Biochemist: The target is the UPF0122 protein FD40_GL000774 from Lactobacillaceae: MKIEKNERLTQLFGFYGILLTDIQQQYFSDYYFADLSLAEIAENSSVSRQAIFDNLKRTVKLLEDYEAKLKLAAHFTQIDEGLDVVLAKLEQHELESATTEVRKIKKIIEEN

The starting binder is a nanobody, numbered sequentially along its chain: QVQLQESGGGLVQPGGSLRLSCAASGRLSGVYASSWFRQAPGKEREFVAVAARIGGNTFYADSVQGRFTVSRDDAKNTVYLQMNSLKPEDTAVYYCAIRTILSKSEFYPYWGQGTQVTVSA

Predicted complex (target, then binder):
Amino acid sequence: MKIEKNERLTQLFGFYGILLTDIQQQYFSDYYFADLSLAEIAENSSVSRQAIFDNLKRTVKLLEDYEAKLKLAAHFTQIDEGLDVVLAKLEQHELESATTEVRKIKKIIEEN
Amino acid sequence: QVQLQESGGGLVQPGGSLRLSCAASGRLSGVYASSWFRQAPGKEREFVAVAARIGGNTFYADSVQGRFTVSRDDAKNTVYLQMNSLKPEDTAVYYCAIRTILSKSEFYPYWGQGTQVTVSA
């Protein structure tokens, strides 16, 4: 039994972890942040490795479903990347171009 | 600092409706979502509904899909939960929460104090 670890899932947990049950949050954190194995989590929780595996799979699915509908990570990334562009243009003294990028970012927020 | 206040709870018969309100005081900006949770006695708090500020996107728990609707009034800084076709199983304290997103790894949840909803047979 294995579940792949990646930074995208930890990012989604940052946005949506509050929507999970306490047990889902605990197992996710144990596996992805504490780097415990499924066997170690199962032993600590007095449940089977299969139960941990099934729980983590459901949690990963939920995190992906939340993002597919809510898009918080995508919108944050759009704004964050746009702000990097603004900063670069200001450092190059391209005021008009920086202002244009700021207006583009504001439209993302306003068209909710 | 953001403070949240729920209102609109009460006693209602099965099949009835209630509208919960969550008024936020303080400034909310950036990327955030407004959520509803509920907790019955002796049970874990569970997710009910969430609305993202940007894009107007929503997500509902399966147990309330089609019966509950979350909406926002940005002018009043208020989020609503319209609850229709209420069942005894919906009896709980309902909480609103706002989770603001400041950076990739920094999230600051704000919680209300809760409002009781009782659906009695």

Which site are we considering?

Structural biologist: A mostly helical surface, spanning target residues 14 to 23, 65 to 84 and the C-terminal end. The starting nanobody has no reliable placement on it. These structures and effects all come from structure prediction, with no binding measurements behind them. We compare each variant with the parent sequence, meaning the best design so far.

Biochemist: Binder Lys104, in CDR3, has no contacts we can trust yet. Would Lys104Leu hurt binding?

Structural biologist: No, it is predicted to help, and it becomes the parent sequence. Leucine packs against target Gln11, Phe15 and Phe76. Its nonpolar side chain probably suits the two aromatic rings and helps the nanobody settle.

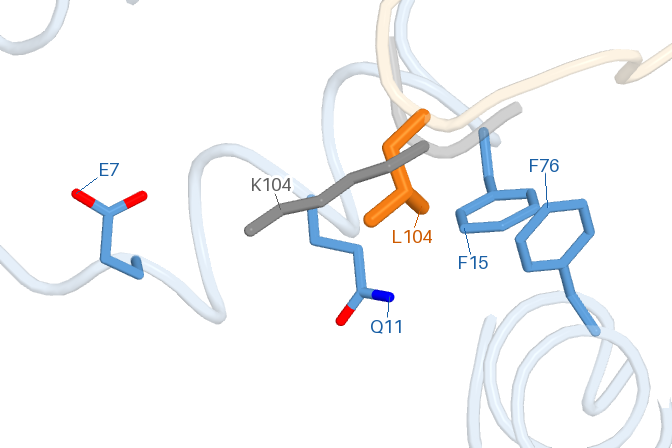
Lys104Leu, with the old side chain in gray, the new one in orange, and target Glu7, Gln11, Phe15 and Phe76 in blue. Dashes in these pictures mark polar contacts in a single prediction; the text counts only contacts that most of the models share.

Biochemist: Ile54, in CDR2, rests against target His75 and Ile109. Is binding better or worse after Ile54Glu?

Structural biologist: Far worse, by prediction. The nanobody no longer docks convincingly, probably because a carboxylate is costly to bury where isoleucine made nonpolar contacts.

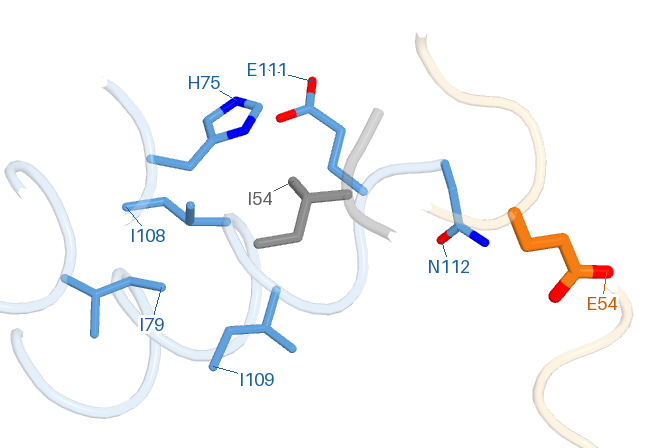
Ile54Glu laid onto the parent's pose, near target His75, Ile79, Ile108 and Ile109.

Biochemist: Ala52, also in CDR2, grazes target Leu70 and Leu72. Would the Ala52Val variant bind less well than the parent sequence?

Structural biologist: Yes, much less well in the model, with no dependable pose. Extra bulk may upset this parent's fit, though such light contacts don't explain so large a loss.

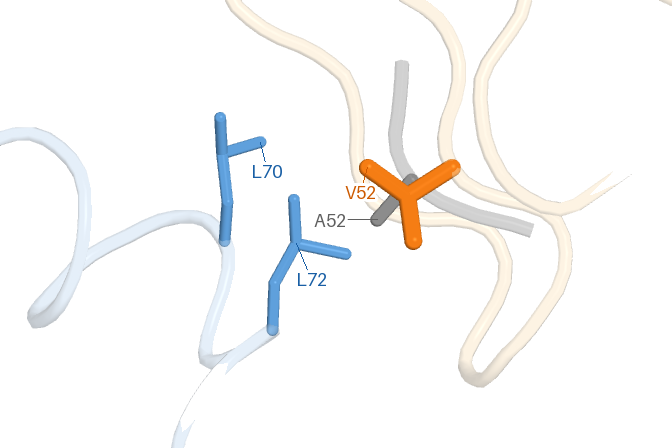
Ala52Val beside target Leu70 and Leu72.

Biochemist: CDR2's Thr58 only brushes target Lys69 and Leu70. Would Thr58Gln hurt?

Structural biologist: No real effect is predicted, so threonine stays. Glutamine is equally peripheral, which probably explains the tolerance. Elsewhere, binder Val50 gains packing on target Leu19 and binder Arg72 hydrogen-bonds to target Asn112, while binder Leu104 loses target Gln11.

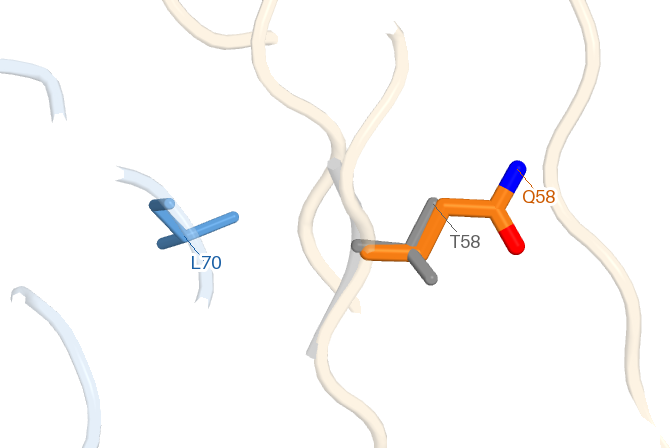
Thr58Gln near target Leu70.

Biochemist: Ser35, in CDR1, makes slight contact with target Leu19. Better or worse after Ser35Arg?

Structural biologist: Much worse, the prediction says, and the placement becomes uncertain. A long, charged side chain probably can't fit where the small serine approaches a hydrophobic surface.

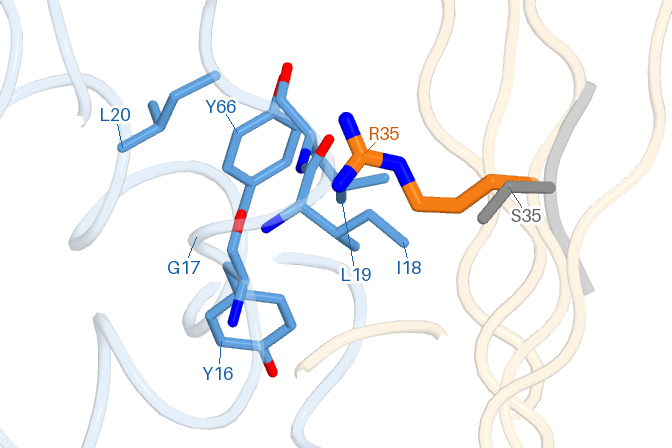
Ser35Arg laid onto the parent's pose, near target Ile18, Leu19 and Tyr66.

Biochemist: Phe59, in CDR2, lies against target Asp65, Tyr66, Lys69 and Leu70. Would Phe59Gln bind less well?

Structural biologist: Yes, predicted binding falls sharply, and no clear docking remains. The ring offers a broad, flat face to that stretch of helix, which flexible, polar glutamine probably can't replace.

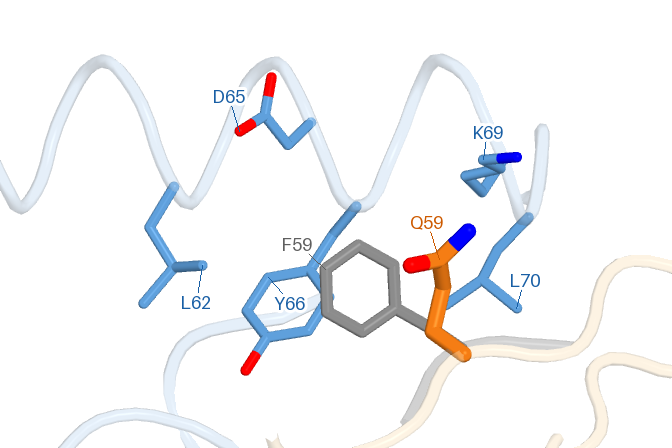
Phe59Gln laid onto the parent's pose, near target Asp65, Tyr66, Lys69 and Leu70.

Biochemist: CDR2's Asn57 packs against target Lys69 and Leu70 and hydrogen-bonds to the latter's backbone. Would Asn57Phe hurt?

Structural biologist: Yes, it's predicted to hurt badly, leaving the pose unresolved. Phenylalanine's side chain can't make that hydrogen bond, and it may also be too large.

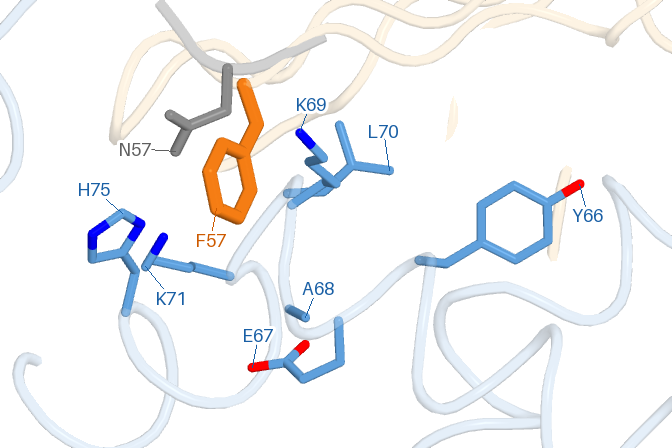
Asn57Phe laid onto the parent's pose, near target Lys69, Leu70 and Lys71.

Biochemist: Val50, in CDR2, sits against target Leu70. Would the nanobody bind better or worse after Val50Phe?

Structural biologist: Far worse, apparently, as the model no longer places the nanobody with any certainty. Both residues are hydrophobic, so size and shape are the likely problem.

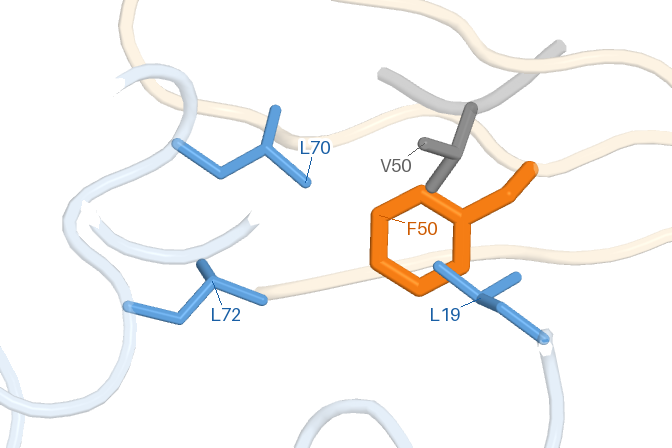
Val50Phe near target Leu19, Leu70 and Leu72.

Biochemist: Gly56, in CDR2, just reaches target Asn112. Would the Gly56Val variant bind less well?

Structural biologist: Yes, it is expected to bind less well, and its docking is doubtful. Glycine permits backbone angles that branched valine disfavors, and this loop may need them.

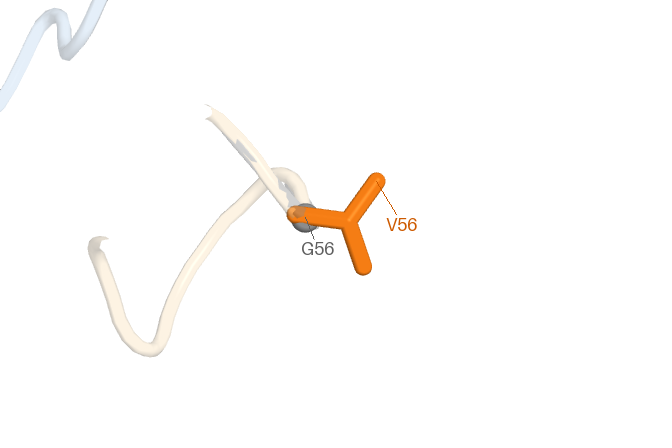
Gly56Val, with no target residue close enough to be drawn.

Biochemist: Back to binder Ala52 and its faint contact with target Leu70 and Leu72. Would Ala52Arg hurt?

Structural biologist: Yes, a large loss is predicted, with no trustworthy pose. Arginine brings both length and charge up against two leucines, probably a poor match.

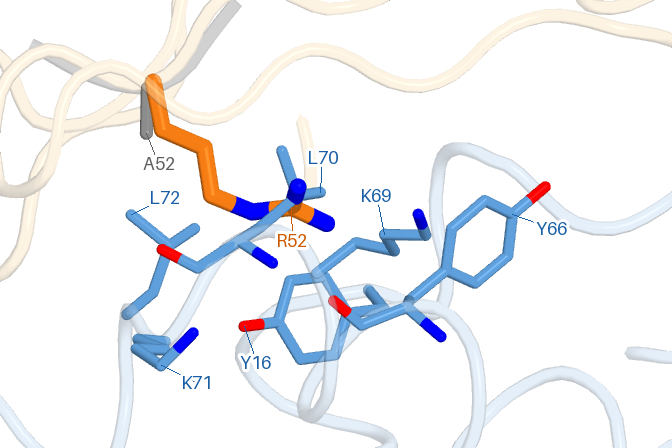
Ala52Arg laid onto the parent's pose, near target Tyr66, Leu70 and Leu72.

Biochemist: Arg99, in CDR3, hydrogen-bonds to the backbone of target Gly14 and leans on target Ile18. Better or worse after Arg99Gln?

Structural biologist: Far better in the prediction, so it joins Leu104 in the parent sequence. Glutamine keeps both interactions, and binder Glu44 now meets target Asp22. The contacts alone don't explain such a gain. Perhaps a shorter, neutral hydrogen-bond donor is easier to bury beside Ile18.

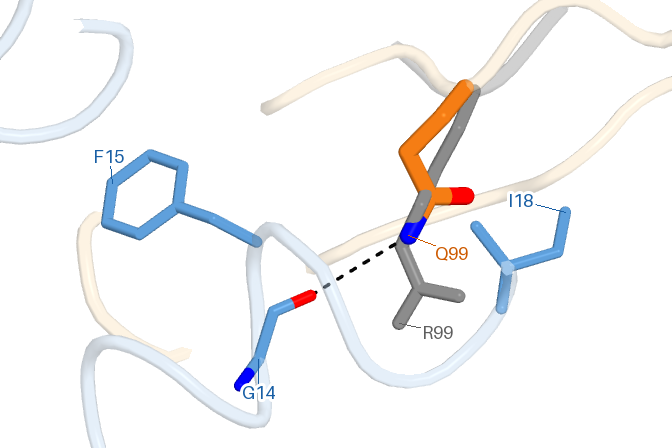
Arg99Gln beside target Gly14, Phe15 and Ile18.

Biochemist: Binder Gly56 now shares a backbone-to-backbone hydrogen bond with target Asn112. Would Gly56Pro bind less well than this parent sequence?

Structural biologist: Yes, far less well, by prediction. Proline holds no lasting target contact. Binder Ile101 trades target Phe76 for Gly14, binder Leu104 loses target Phe15, and binder Glu44 leaves target Asp22. Proline lacks an amide hydrogen and, like valine, restricts the backbone, so it probably distorts the loop.

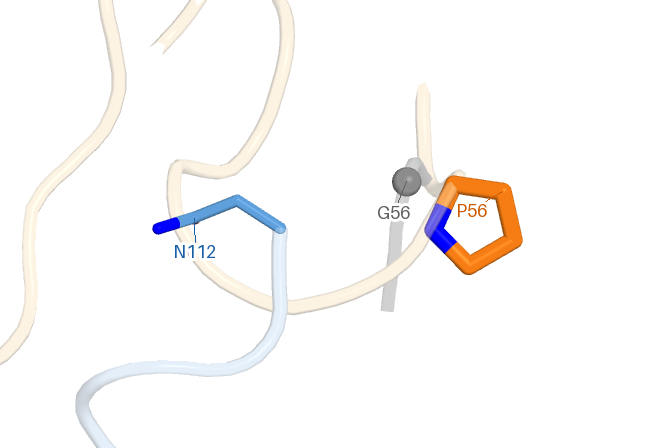
Gly56Pro near target Asn112.

Biochemist: Binder Ile54 still rests on target His75 and Ile109. Would Ile54Leu hurt?

Structural biologist: Yes, it's predicted to hurt. Leucine keeps both partners, binder Ala52 gains packing on target Leu72, and binder Asn57 gains a hydrogen bond to target Leu70's backbone. The contacts therefore don't explain the loss, but isoleucine's branching may fit better.

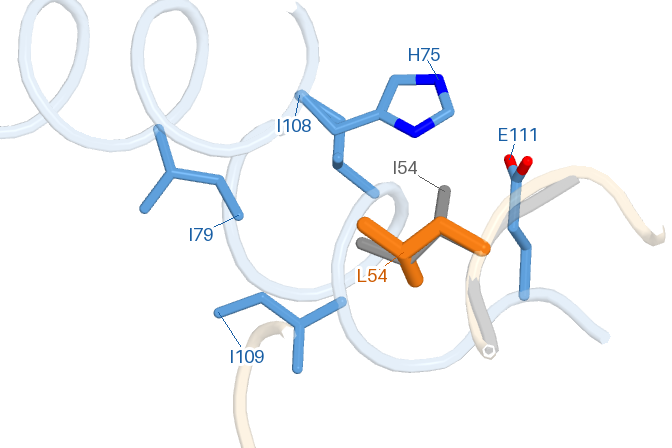
Ile54Leu near target His75, Ile79, Ile108 and Ile109.

Biochemist: Binder Thr58 remains at the fringe of target Lys69 and Leu70. Better or worse after Thr58Val?

Structural biologist: Neither, predicted binding is similar, and we keep threonine. Valine hardly touches them either. Binder Arg72 gains a hydrogen bond to target Asn112, while binder Asn57 loses its packing on target Leu70. This side chain seems to contribute little.

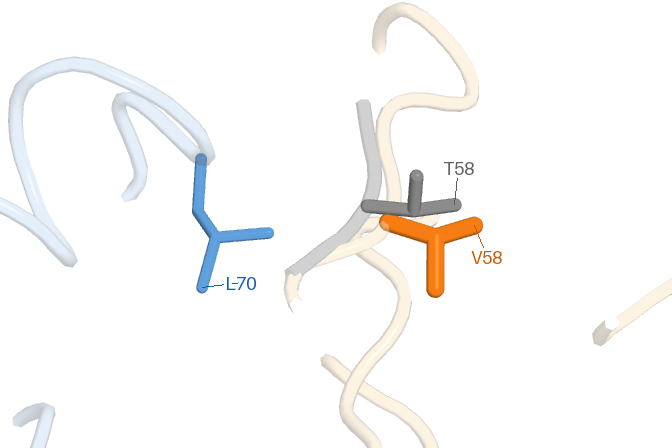
Thr58Val near target Leu70.

Biochemist: Take binder Ile54 again, against target His75 and Ile109. Would the Ile54Thr variant bind less well?

Structural biologist: Yes, less well in the model. Threonine keeps His75 but contacts target Glu111 instead of Ile109. It branches like isoleucine but is smaller and polar, so the position probably needs both shape and hydrophobic reach.

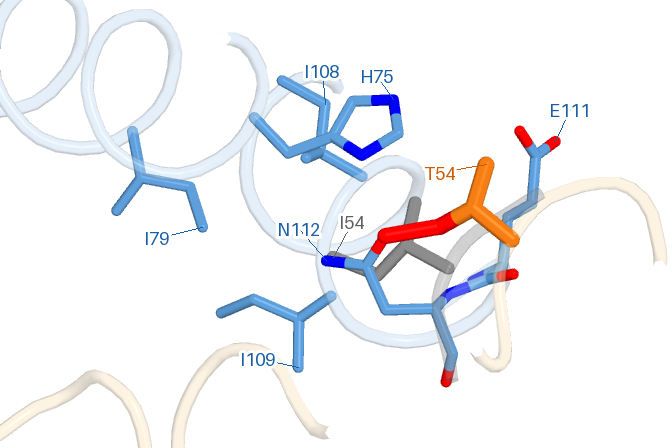
Ile54Thr near target His75, Ile109 and Glu111.

Biochemist: Phe107, in CDR3, covers target Gly14 and Phe15. Would Phe107Ile hurt?

Structural biologist: No, the prediction hardly changes, and phenylalanine stays. Isoleucine covers the same two residues, suggesting that a sizable hydrophobic side chain is enough, aromatic or not.

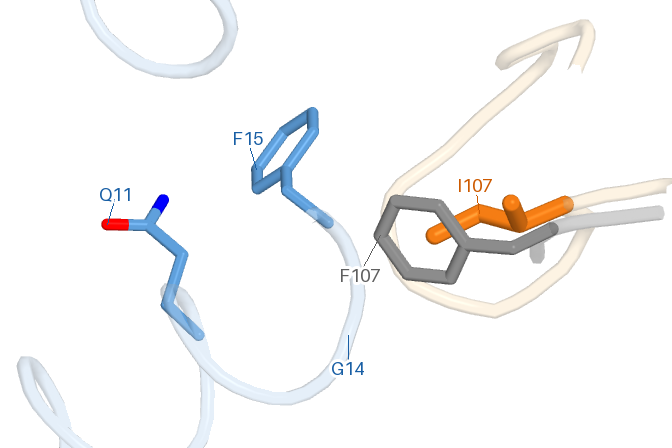
Phe107Ile beside target Gln11, Gly14 and Phe15.

Biochemist: In the current parent sequence, binder Ala52 packs against target Leu70. Is binding better or worse with Ala52Val here?

Structural biologist: Neither, it is expected to be similar, so alanine stays. Valine reaches target Leu70 and Leu72. Binder Tyr32 gains target Phe76, binder Ala33 loses target Leu72, and binder Glu44 moves away from the like charge of target Asp22. This substitution was very costly before Arg99Gln, so the glutamine may give an interface better able to absorb a little bulk.

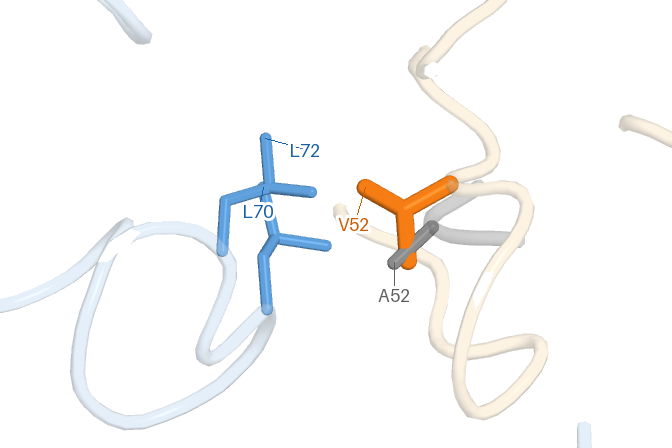
Ala52Val in the Gln99 parent, beside target Leu70 and Leu72.

Biochemist: Binder Leu104 lies against target Phe15 and Phe76. Would Leu104Arg bind less well than the parent sequence?

Structural biologist: No, it is predicted to bind better, and it is kept. Arginine gives up Phe15 but still packs on Phe76, and forms salt bridges with target Asp80 and Asp84. Its stem probably supplies nonpolar contact while its tip reaches the acids. The original lysine was positive too, but it has less reach and was present only alongside Arg99.

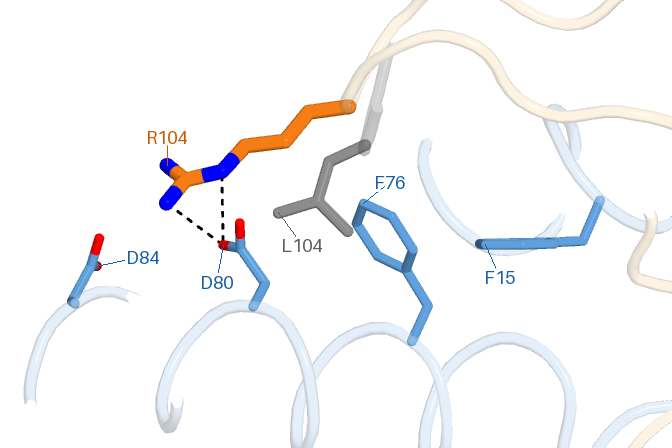
Leu104Arg near target Phe15, Phe76, Asp80 and Asp84.

Biochemist: Which design is best overall?

Structural biologist: The one carrying Arg99Gln+Lys104Arg relative to the start, with far better predicted binding and a confidently modelled interface: QVQLQESGGGLVQPGGSLRLSCAASGRLSGVYASSWFRQAPGKEREFVAVAARIGGNTFYADSVQGRFTVSRDDAKNTVYLQMNSLKPEDTAVYYCAIQTILSRSEFYPYWGQGTQVTVSA

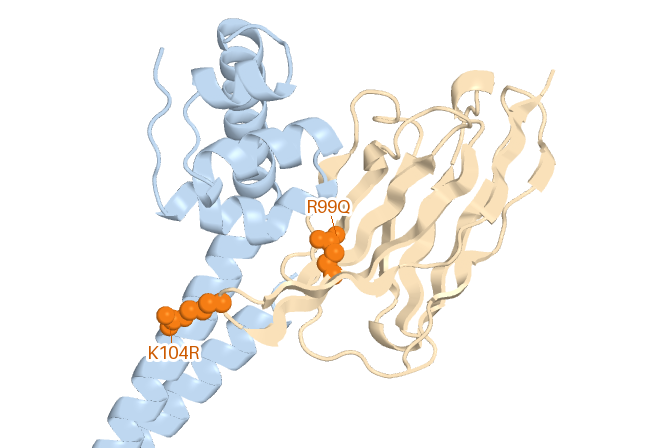
The final complex, with the target pale blue, the binder pale orange and the side chains that differ from the start as orange spheres.

Biochemist: So what does this target want from a binder?

Structural biologist: The predictions favor hydrophobic coverage with a few well-placed polar groups. In CDR3, that means neutral Gln99 against target Ile18, Ile101 on target Phe15 and Phe76, and Arg104 spanning target Phe76, Asp80 and Asp84. Binder position 107 takes phenylalanine or isoleucine.

In CDR2, they favor Ile54 against target His75 and Ile109, Phe59 along the helix around target Tyr66, compact Val50 on target Leu70, flexible Gly56, and Asn57, which in the final design hydrogen-bonds to target Lys69's backbone. Binder position 58 is forgiving. Binder Tyr32 and Ala33 cover target Leu72, while framework Phe37, Phe47 and Trp111 cover target Ile18 and Leu19 between them, though no substitution tests these.

On the binder, the predictions argue against arginine at 35, 52 or 99, a bulky ring at 50 or 57, a restricted backbone at 56, and polar replacements at 54 or 59. Even leucine falls short at 54, so shape appears to matter alongside hydrophobicity.